# Editing a nanobody against a HigB family toxin

The surface this binder covers is one face of a helix, together with nearby loops and a short stretch of strand. It belongs to the target, a HigB family toxin from a type II toxin-antitoxin system. All structures here are computed, and every effect comes from comparing predicted interfaces, with nothing measured.

Target: MHVISEKMLREFWVVHPDSEAPLRAWSRVVNQAKWKTFADVREAIPHADLVGDLTVFNIGENRYRLIVAVHTNRGKVFVRHVLTHPEYDRGQWKEKPSPPRHQSKTKAPQRKDKPE

Starting nanobody: EVQLVESGGGLVQAGDSLRLSCTASGRTDGPFLTAWFRQAPGKEREFVSVIVWINGIKDYADSVRGRFSISADSAKNTVYLQMNSLKPEDTAVYYCAVNEKLSDRTARSRGAYDHWGQGTQVTVSS

Structure prediction before any mutation:
């Protein structure tokens, strides 16, 4: 699987240095993996949770949460959030993107089409 | 190449506690697992405990479960083994081990690990 973006991981561990070793280990596992199902994900990294269409990993003995979108058909893993445990518990990462402050009447969700 | 140094061994009496340390240094891409093994005189090296670096999941041999505790300090590149309620049968050389390469072998197997420390002696007298 190809991780997109490793930059988000690096930016997080600059602020939280004790997350670097766990996050680097996570990235190396994912880069070597060929996941087809969520069962494959949990086999490779035990205690992964599926929350809607996102996958949540515990990082660093429950101090951090890594939230990703796994696209098995493309062989890609998109990093969505890297959070502290308190930030995760607040649940704001589950919210749909806010509408733009400048609301457009043409906001048809054509970007939500099936093809990626 | 990664280098592992164990410390904290010694001579203690049954019922005492010890804390072992395993400090990693040198070139490393970061391990996936860090484990403790032990070898008593005349016996094969046996699994004691392991910690998974990603998420901190821990496992223990049945003979030490509830008495020993493994932990990691990522900032210090150090893994600890807290050994409580020590028994004479815990007498062994204790080794730390890491894998720098993913293995399809079980984390309890010696073969899952590609780098080893030189060991620290723990002796528990009755």
């Amino acid at each position: 699987m190809h991780v997109i973006s490793e930059k988000m991981l690096r930016e997080f561990w600059v602020v939280h240095p004790d997350s670097e070793a766990p996050l680097r280990a996570w990235s190396r596992v994912v880069n070597q993996a060929k996941w087809k199902t969520f069962a494959d994900v949990r086999e490779a990294i035990p205690h992964a949770d599926l929350v809607g269409d996102l996958t949540v990993f515990n990082i660093g003995e429950n101090r951090y949460r890594l939230i990703v979108a796994v696209h098995t058909n493309r062989g890609k893993v998109f990093v969505r959030h890297v959070l502290t445990h308190p930030e995760y518990d607040r649940g704001q990462w589950k919210e749909k993107p806010s509408p733009p402050r400048h609301q457009s009447k043409t906001k048809a969700p054509q970007r939500k089409d099936k093809p990626e | 190449e990664v280098q592992l140094v164990e410390s904290g061994g010694g001579l203690v009496q049954a019922g005492d506690s010890l804390r072992l340390s395993c400090t990693a240094s040198g070139r490393t891409d970061g391990p996936f697992l860090t484990a403790w093994f032990r070898q008593a005189p005349g016996k094969e090296r046996e699994f004691v405990s392991v910690i998974v670096w990603i998420n901190g999941i821990k496992d223990y041999a049945d003979s030490v479960r509830g008495r020993f505790s493994i932990s990691a300090d990522s900032a210090k590149n150090t893994v600890y083994l807290q050994m409580n309620s020590l028994k004479p049968e815990d007498t062994a050389v204790y080794y730390c081990a890491v894998n720098e390469k993913l293995s399809d072998r079980t984390a309890r197997s010696r073969g899952a690990y590609d780098h080893w420390g030189q060991g620290t002696q723990v002796t528990v007298s009755s």

Residues are numbered sequentially along each chain, without an antibody numbering scheme. Each variant is made from, and compared with, the best design so far, called the parent sequence.

## F32→R

Binder F32, in CDR1, rests on A25, R28 and V29 of the target helix. What happens to binding when the binder carries F32→R? It is predicted to deteriorate sharply, and no reliable pose emerges. Arginine probably suits this spot poorly because it brings charge onto nonpolar side chains and close to the target's own R28.

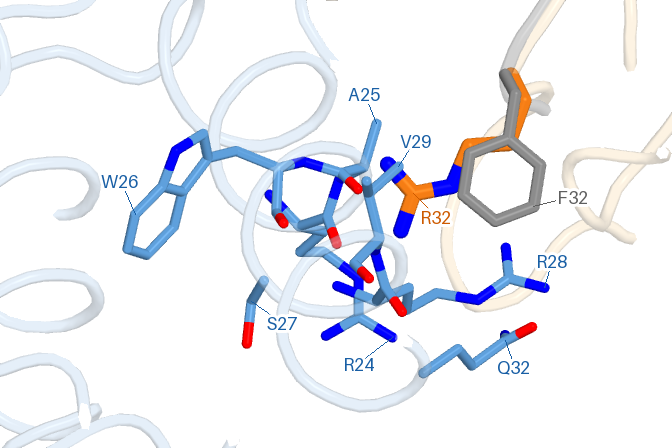
F32→R laid onto the parent's pose near target A25, R28 and V29, with the old side chain gray, the new one orange and target residues blue. Each close-up shows one of several predicted models, with close polar atoms joined by dashes; the description keeps to bonds found in a majority of the models.

## F32→I

If you tried F32→I at the same helix contact, what would you anticipate? The prediction is an improvement. I32 keeps target R28 and V29 but gives up A25. Binder D29 gains a salt bridge with R28, and binder L102 a backbone hydrogen bond to target Q32. The smaller nonpolar side chain may let its neighbours settle closer. This variant becomes the parent sequence.

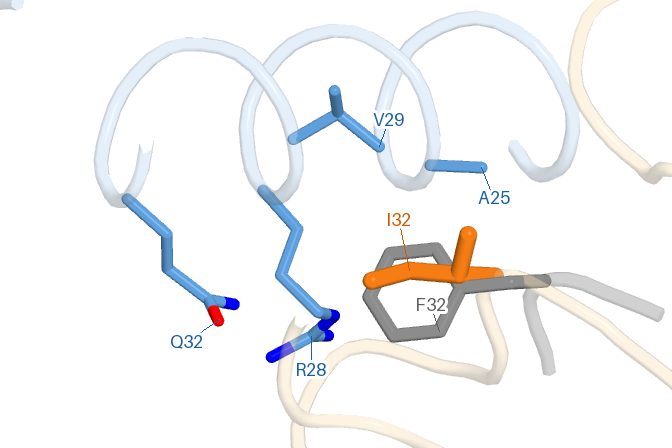
F32→I beside target A25, R28, V29 and Q32.

## N55→S

Binder N55, in CDR2, hydrogen bonds to the backbone of target P46, lies against target N58 and forms a backbone-to-backbone bond with E61. Is the N55→S variant predicted to be the better binder? No, it is predicted worse. The pose changes, leaving S55 only grazing target E11. Serine may be too short to hold asparagine's contacts.

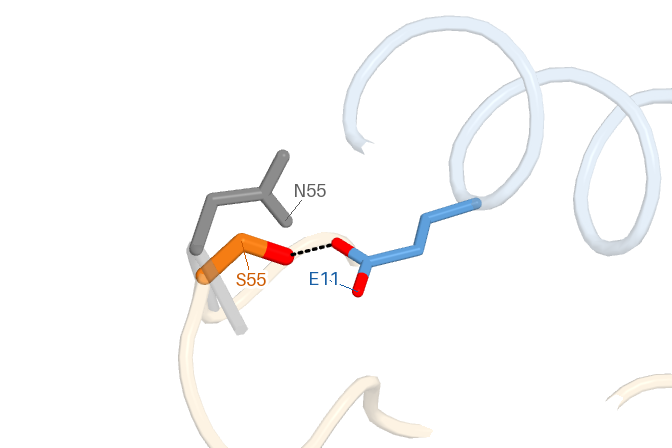
N55→S near target E11, with the parent laid onto the new pose.

## I32→L + I54→L

Binder I32 touches target R28 and V29. Binder I54 nestles among target A25, W26, V29 and I45, its backbone bonded to that of G60. Does binding get worse or better with I32→L + I54→L? Much worse, according to the prediction, with no dependable pose. Leucine branches farther from the backbone than isoleucine, which could spoil either fit, but this pair cannot show which.

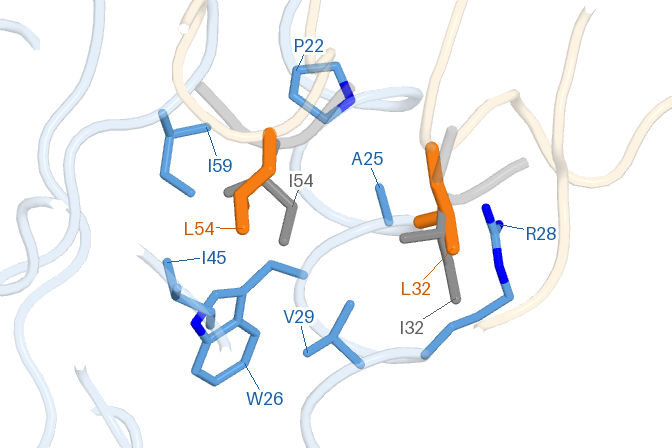
I32→L + I54→L among target A25, W26, R28, V29 and I45.

## N55→Y + K58→N

Binder N55 contacts target P46, N58 and E61, while binder K58 just brushes E61. What happens to binding with N55→Y + K58→N? Predicted binding falls steeply, and the binder cannot be placed with confidence. A bulky ring may not fit where asparagine sits, although losing the lysine could also matter.

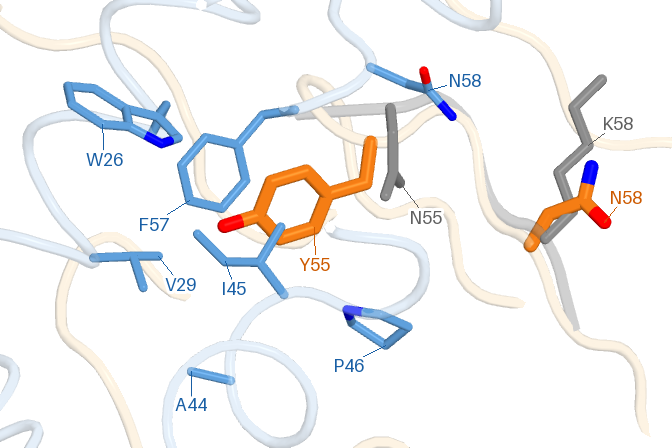
N55→Y + K58→N laid onto the parent's pose near target I45, P46 and N58.

## G30→D

Binder G30, in CDR1, hydrogen bonds to target R28 through its backbone. What would you anticipate from G30→D? A large decline is predicted, with no trustworthy pose. An acid near arginine looks attractive, but aspartate may be costly to bury against the helix or may disturb the loop's shape.

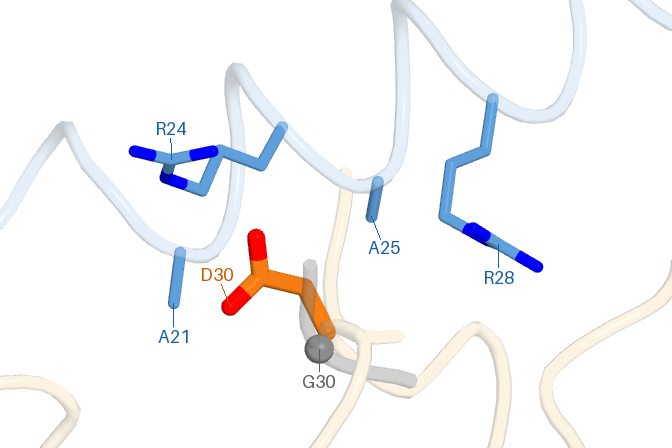
G30→D near target A21, R24, A25 and R28.

## I54→L

Binder I54 sits in the nonpolar pocket of target A25, W26, V29 and I45. Is I54→L on its own predicted to give the better binder? No, it is predicted far worse, without a convincing pose. This edit is enough to account for the earlier double leucine result. Since the two residues are isomers, the pocket seems to select for shape.

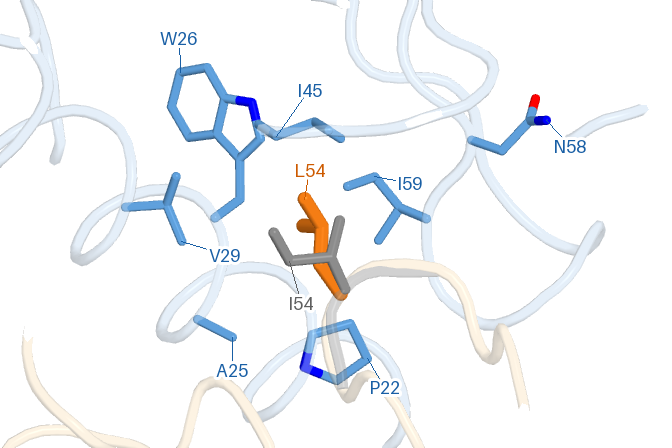
I54→L laid onto the parent's pose near target A25, W26, V29 and I45.

## G30→F + E100→L

Binder G30 offers only its backbone bond to target R28. Binder E100, in CDR3, leans on R28 and bonds through its backbone to target Q32. Does binding get worse or better with G30→F + E100→L? Better, the prediction says.

F30 keeps the backbone bond and spreads over target E20, A21 and R24. L100 retains both of glutamate's contacts, while binder D29 stops packing against R28. Nonpolar groups can cover the hydrocarbon stems of charged side chains, which may explain the gain, though neither edit can be credited alone. Both join the parent sequence.

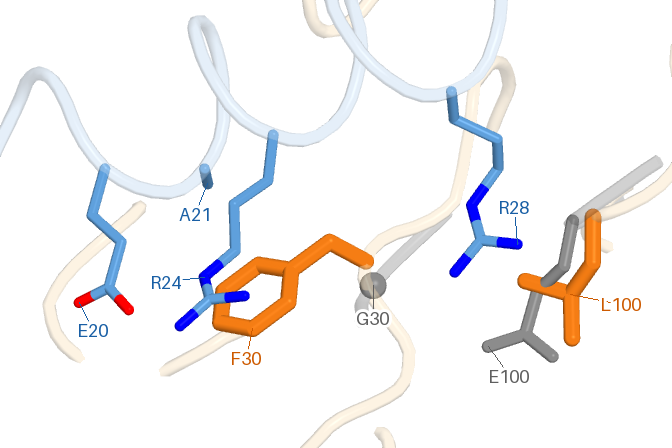
G30→F + E100→L beside target E20, A21, R24 and R28.

## G56→Y

Binder G56, in CDR2, makes only glancing contact with target E61. What happens to binding when the binder carries G56→Y? It is predicted to improve. Y56 lies against target P22 and E61, and binder L102 now reaches target A33, although binder N55 loses its backbone bond to E61. Aromatic rings pack well on proline, and covering this open surface probably outweighs the loss. Y56 is carried forward.

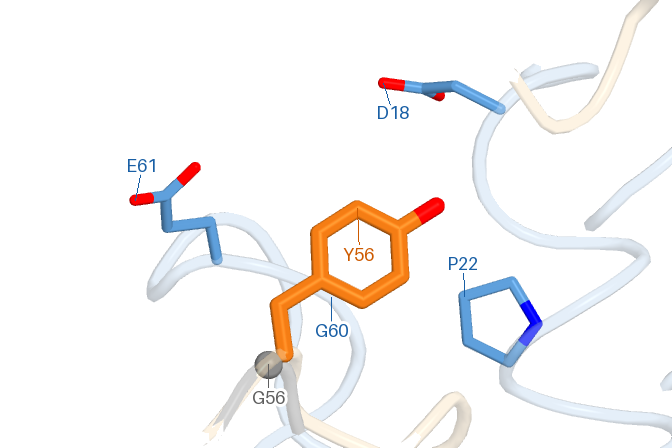
G56→Y beside target D18, P22, G60 and E61.

## L100→A

Binder L100 rests on target R28, with a backbone bond to Q32. If you tried L100→A, what would you anticipate? A decline in predicted binding. Alanine keeps both contacts, so they do not explain the drop. Its methyl group may simply cover less of the arginine.

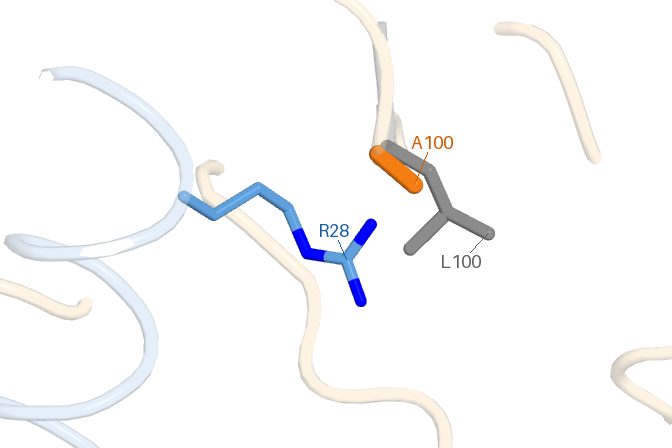
L100→A beside target R28.

## Y56→R + I57→L

Binder Y56 covers target P22 and E61, and binder I57 packs against target H47. Is Y56→R + I57→L predicted to be the better binder? No, it is predicted much worse. R56 touches G60 and E61 but leaves P22 and forms no salt bridge, while L57 still meets H47. Losing the ring on proline is a plausible cause, but the leucine may contribute.

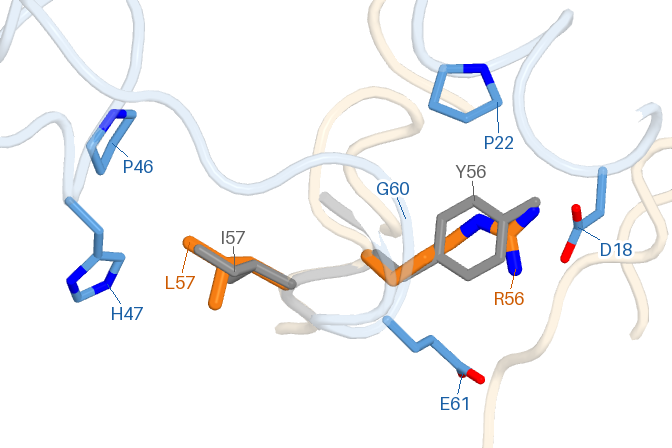
Y56→R + I57→L near target P22, H47, G60 and E61.

## N55→S + Y56→R

In the parent sequence, N55 now touches only target N58, and Y56 lies on target P22 and E61. Does binding get worse or better with N55→S + Y56→R? It is expected to get far worse, and no credible pose is found. Serine was already unfavorable alone, and removing the neighbouring ring may weaken CDR2's hold further.

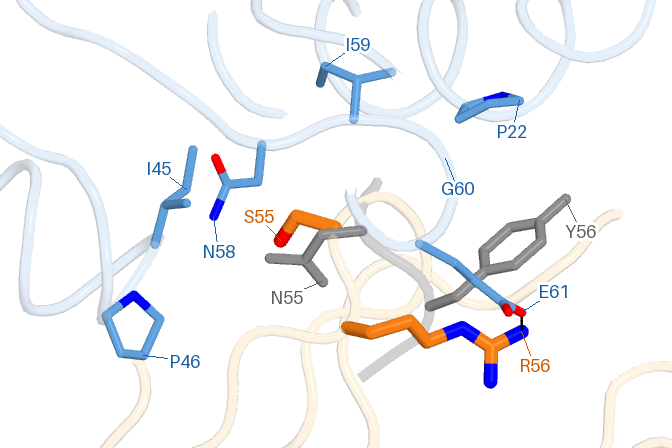
N55→S + Y56→R near target P22, P46, N58 and E61.

## K101→R

Binder K101, in CDR3, skims target Q32. What happens to binding with K101→R? Predicted binding stays about level, so the parent sequence stands. Arginine makes the same faint contact, as one might expect when the charge is preserved at the edge of an interface.

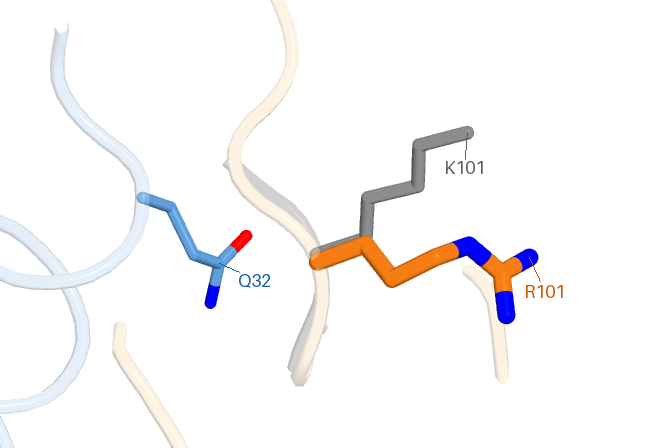
K101→R beside target Q32.

## I54→V

Binder I54 contacts target A25, W26, V29 and I45 and bonds to the G60 backbone. What would you anticipate from I54→V? Essentially no change is predicted, and the parent keeps isoleucine. V54 loses V29 and I45 but holds A25, W26 and the backbone bond. Valine shares isoleucine's branch next to the backbone, which leucine lacks, so that shape seems to matter more than filling the pocket.

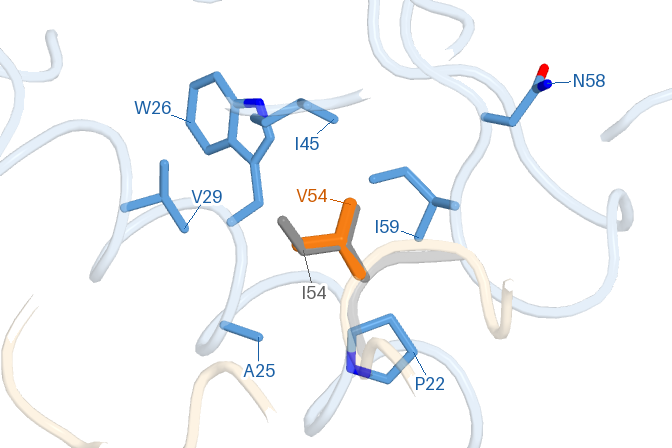
I54→V among target A25, W26, V29 and I45.

## L102→T

Binder L102 lies on target V29, Q32 and A33, with a backbone bond to Q32. Is L102→T predicted to be the better binder? No, it is predicted comparable and is not carried forward. T102 gives up A33 but adds a second hydrogen bond to Q32, and binder S74 gains one to the backbone of target D18. These polar contacts may offset the lost packing.

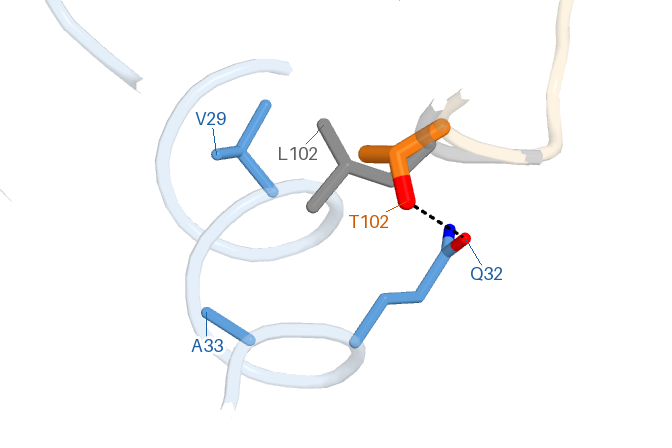
L102→T beside target V29, Q32 and A33.

## Y56→F + I57→F

Binder Y56 rests on target P22 and E61, and binder I57 on target H47. Does binding get worse or better with Y56→F + I57→F? Worse, in the prediction. F56 keeps both contacts and adds G60, whereas F57 hardly reaches H47. That points toward position 57, though the pair alone cannot settle it.

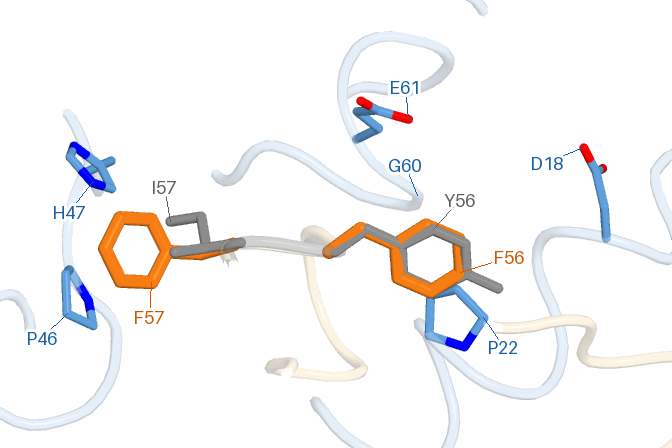
Y56→F + I57→F near target P22, H47, G60 and E61.

## Y56→F

This edit removes only the hydroxyl from the binder ring that covers target P22 and E61. What happens to binding with Y56→F alone? It is predicted to hold roughly level, and tyrosine stays in the parent. F56 touches P22, G60 and E61, so the ring appears to do the work. By inference, the preceding decline comes from I57→F, whose ring may fit poorly against target H47.

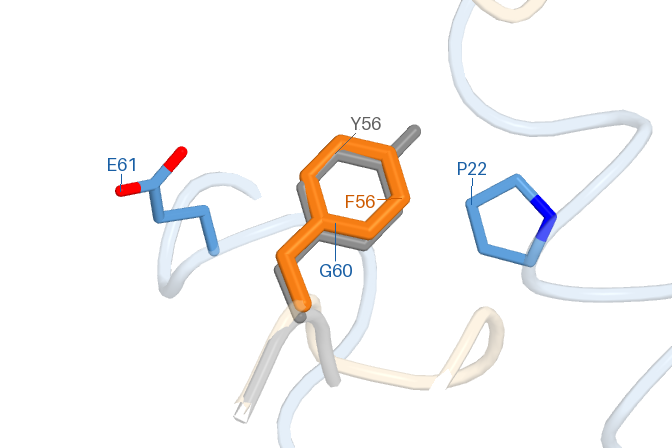
Y56→F near target P22, G60 and E61, with the parent laid onto the new pose.

## I32→L + L102→K

Binder I32 touches target R28 and V29, and binder L102 covers target V29, Q32 and A33. What would you anticipate from I32→L + L102→K? A steep decline is predicted. L32 keeps its contacts, but K102 leaves the helix for target A44, and binder L100 loses both R28 and Q32. A new salt bridge from binder K58 to target E61 does not compensate. Lysine may be pulling CDR3 off a largely nonpolar patch, although neither edit is tested alone.

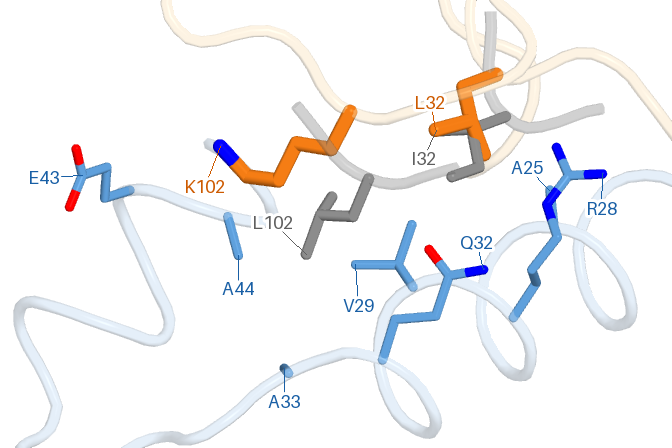
I32→L + L102→K near target R28, V29, Q32, A33 and A44.

## The resulting design

The best design overall carries G30→F + F32→I + G56→Y + E100→L. It is predicted to bind far better than the starting nanobody, with a confidently modelled interface.

Final sequence: EVQLVESGGGLVQAGDSLRLSCTASGRTDFPILTAWFRQAPGKEREFVSVIVWINYIKDYADSVRGRFSISADSAKNTVYLQMNSLKPEDTAVYYCAVNLKLSDRTARSRGAYDHWGQGTQVTVSS

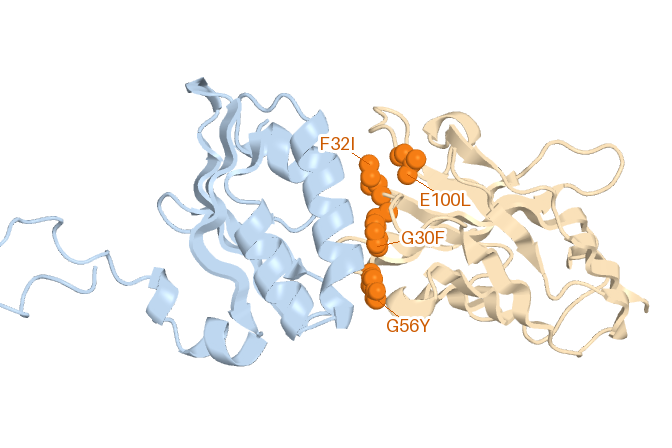
The whole final complex, with the target pale blue, the binder pale orange and the side chains that differ from the start as orange spheres.

## What this target wants from a binder

The predictions favor nonpolar cover along the target helix. Isoleucine at binder position 32 suits target R28 and V29. F30 over target E20, A21 and R24 and L100 against R28 help as a pair, with their backbones bonded to R28 and Q32 respectively. Binder position 102 accepts leucine or threonine at the end of the helix, and position 101 takes lysine or arginine.

In CDR2, they favor isoleucine or valine at position 54, facing target A25 and W26 with a backbone bond to G60. Position 55 does best as asparagine, 56 as tyrosine or phenylalanine over target P22, and 57 as isoleucine against target H47. Binder W53 touches target A21 but is never varied.

The predictions argue against aspartate at binder position 30, arginine at 32, leucine at 54, serine at 55, alanine at 100 and, by inference, phenylalanine at 57. Tyrosine at 55, arginine at 56 and lysine at 102 are suspect too, though each appears only alongside another edit. Despite the charged residues on this surface, well-shaped nonpolar side chains are generally predicted to serve better than added charge.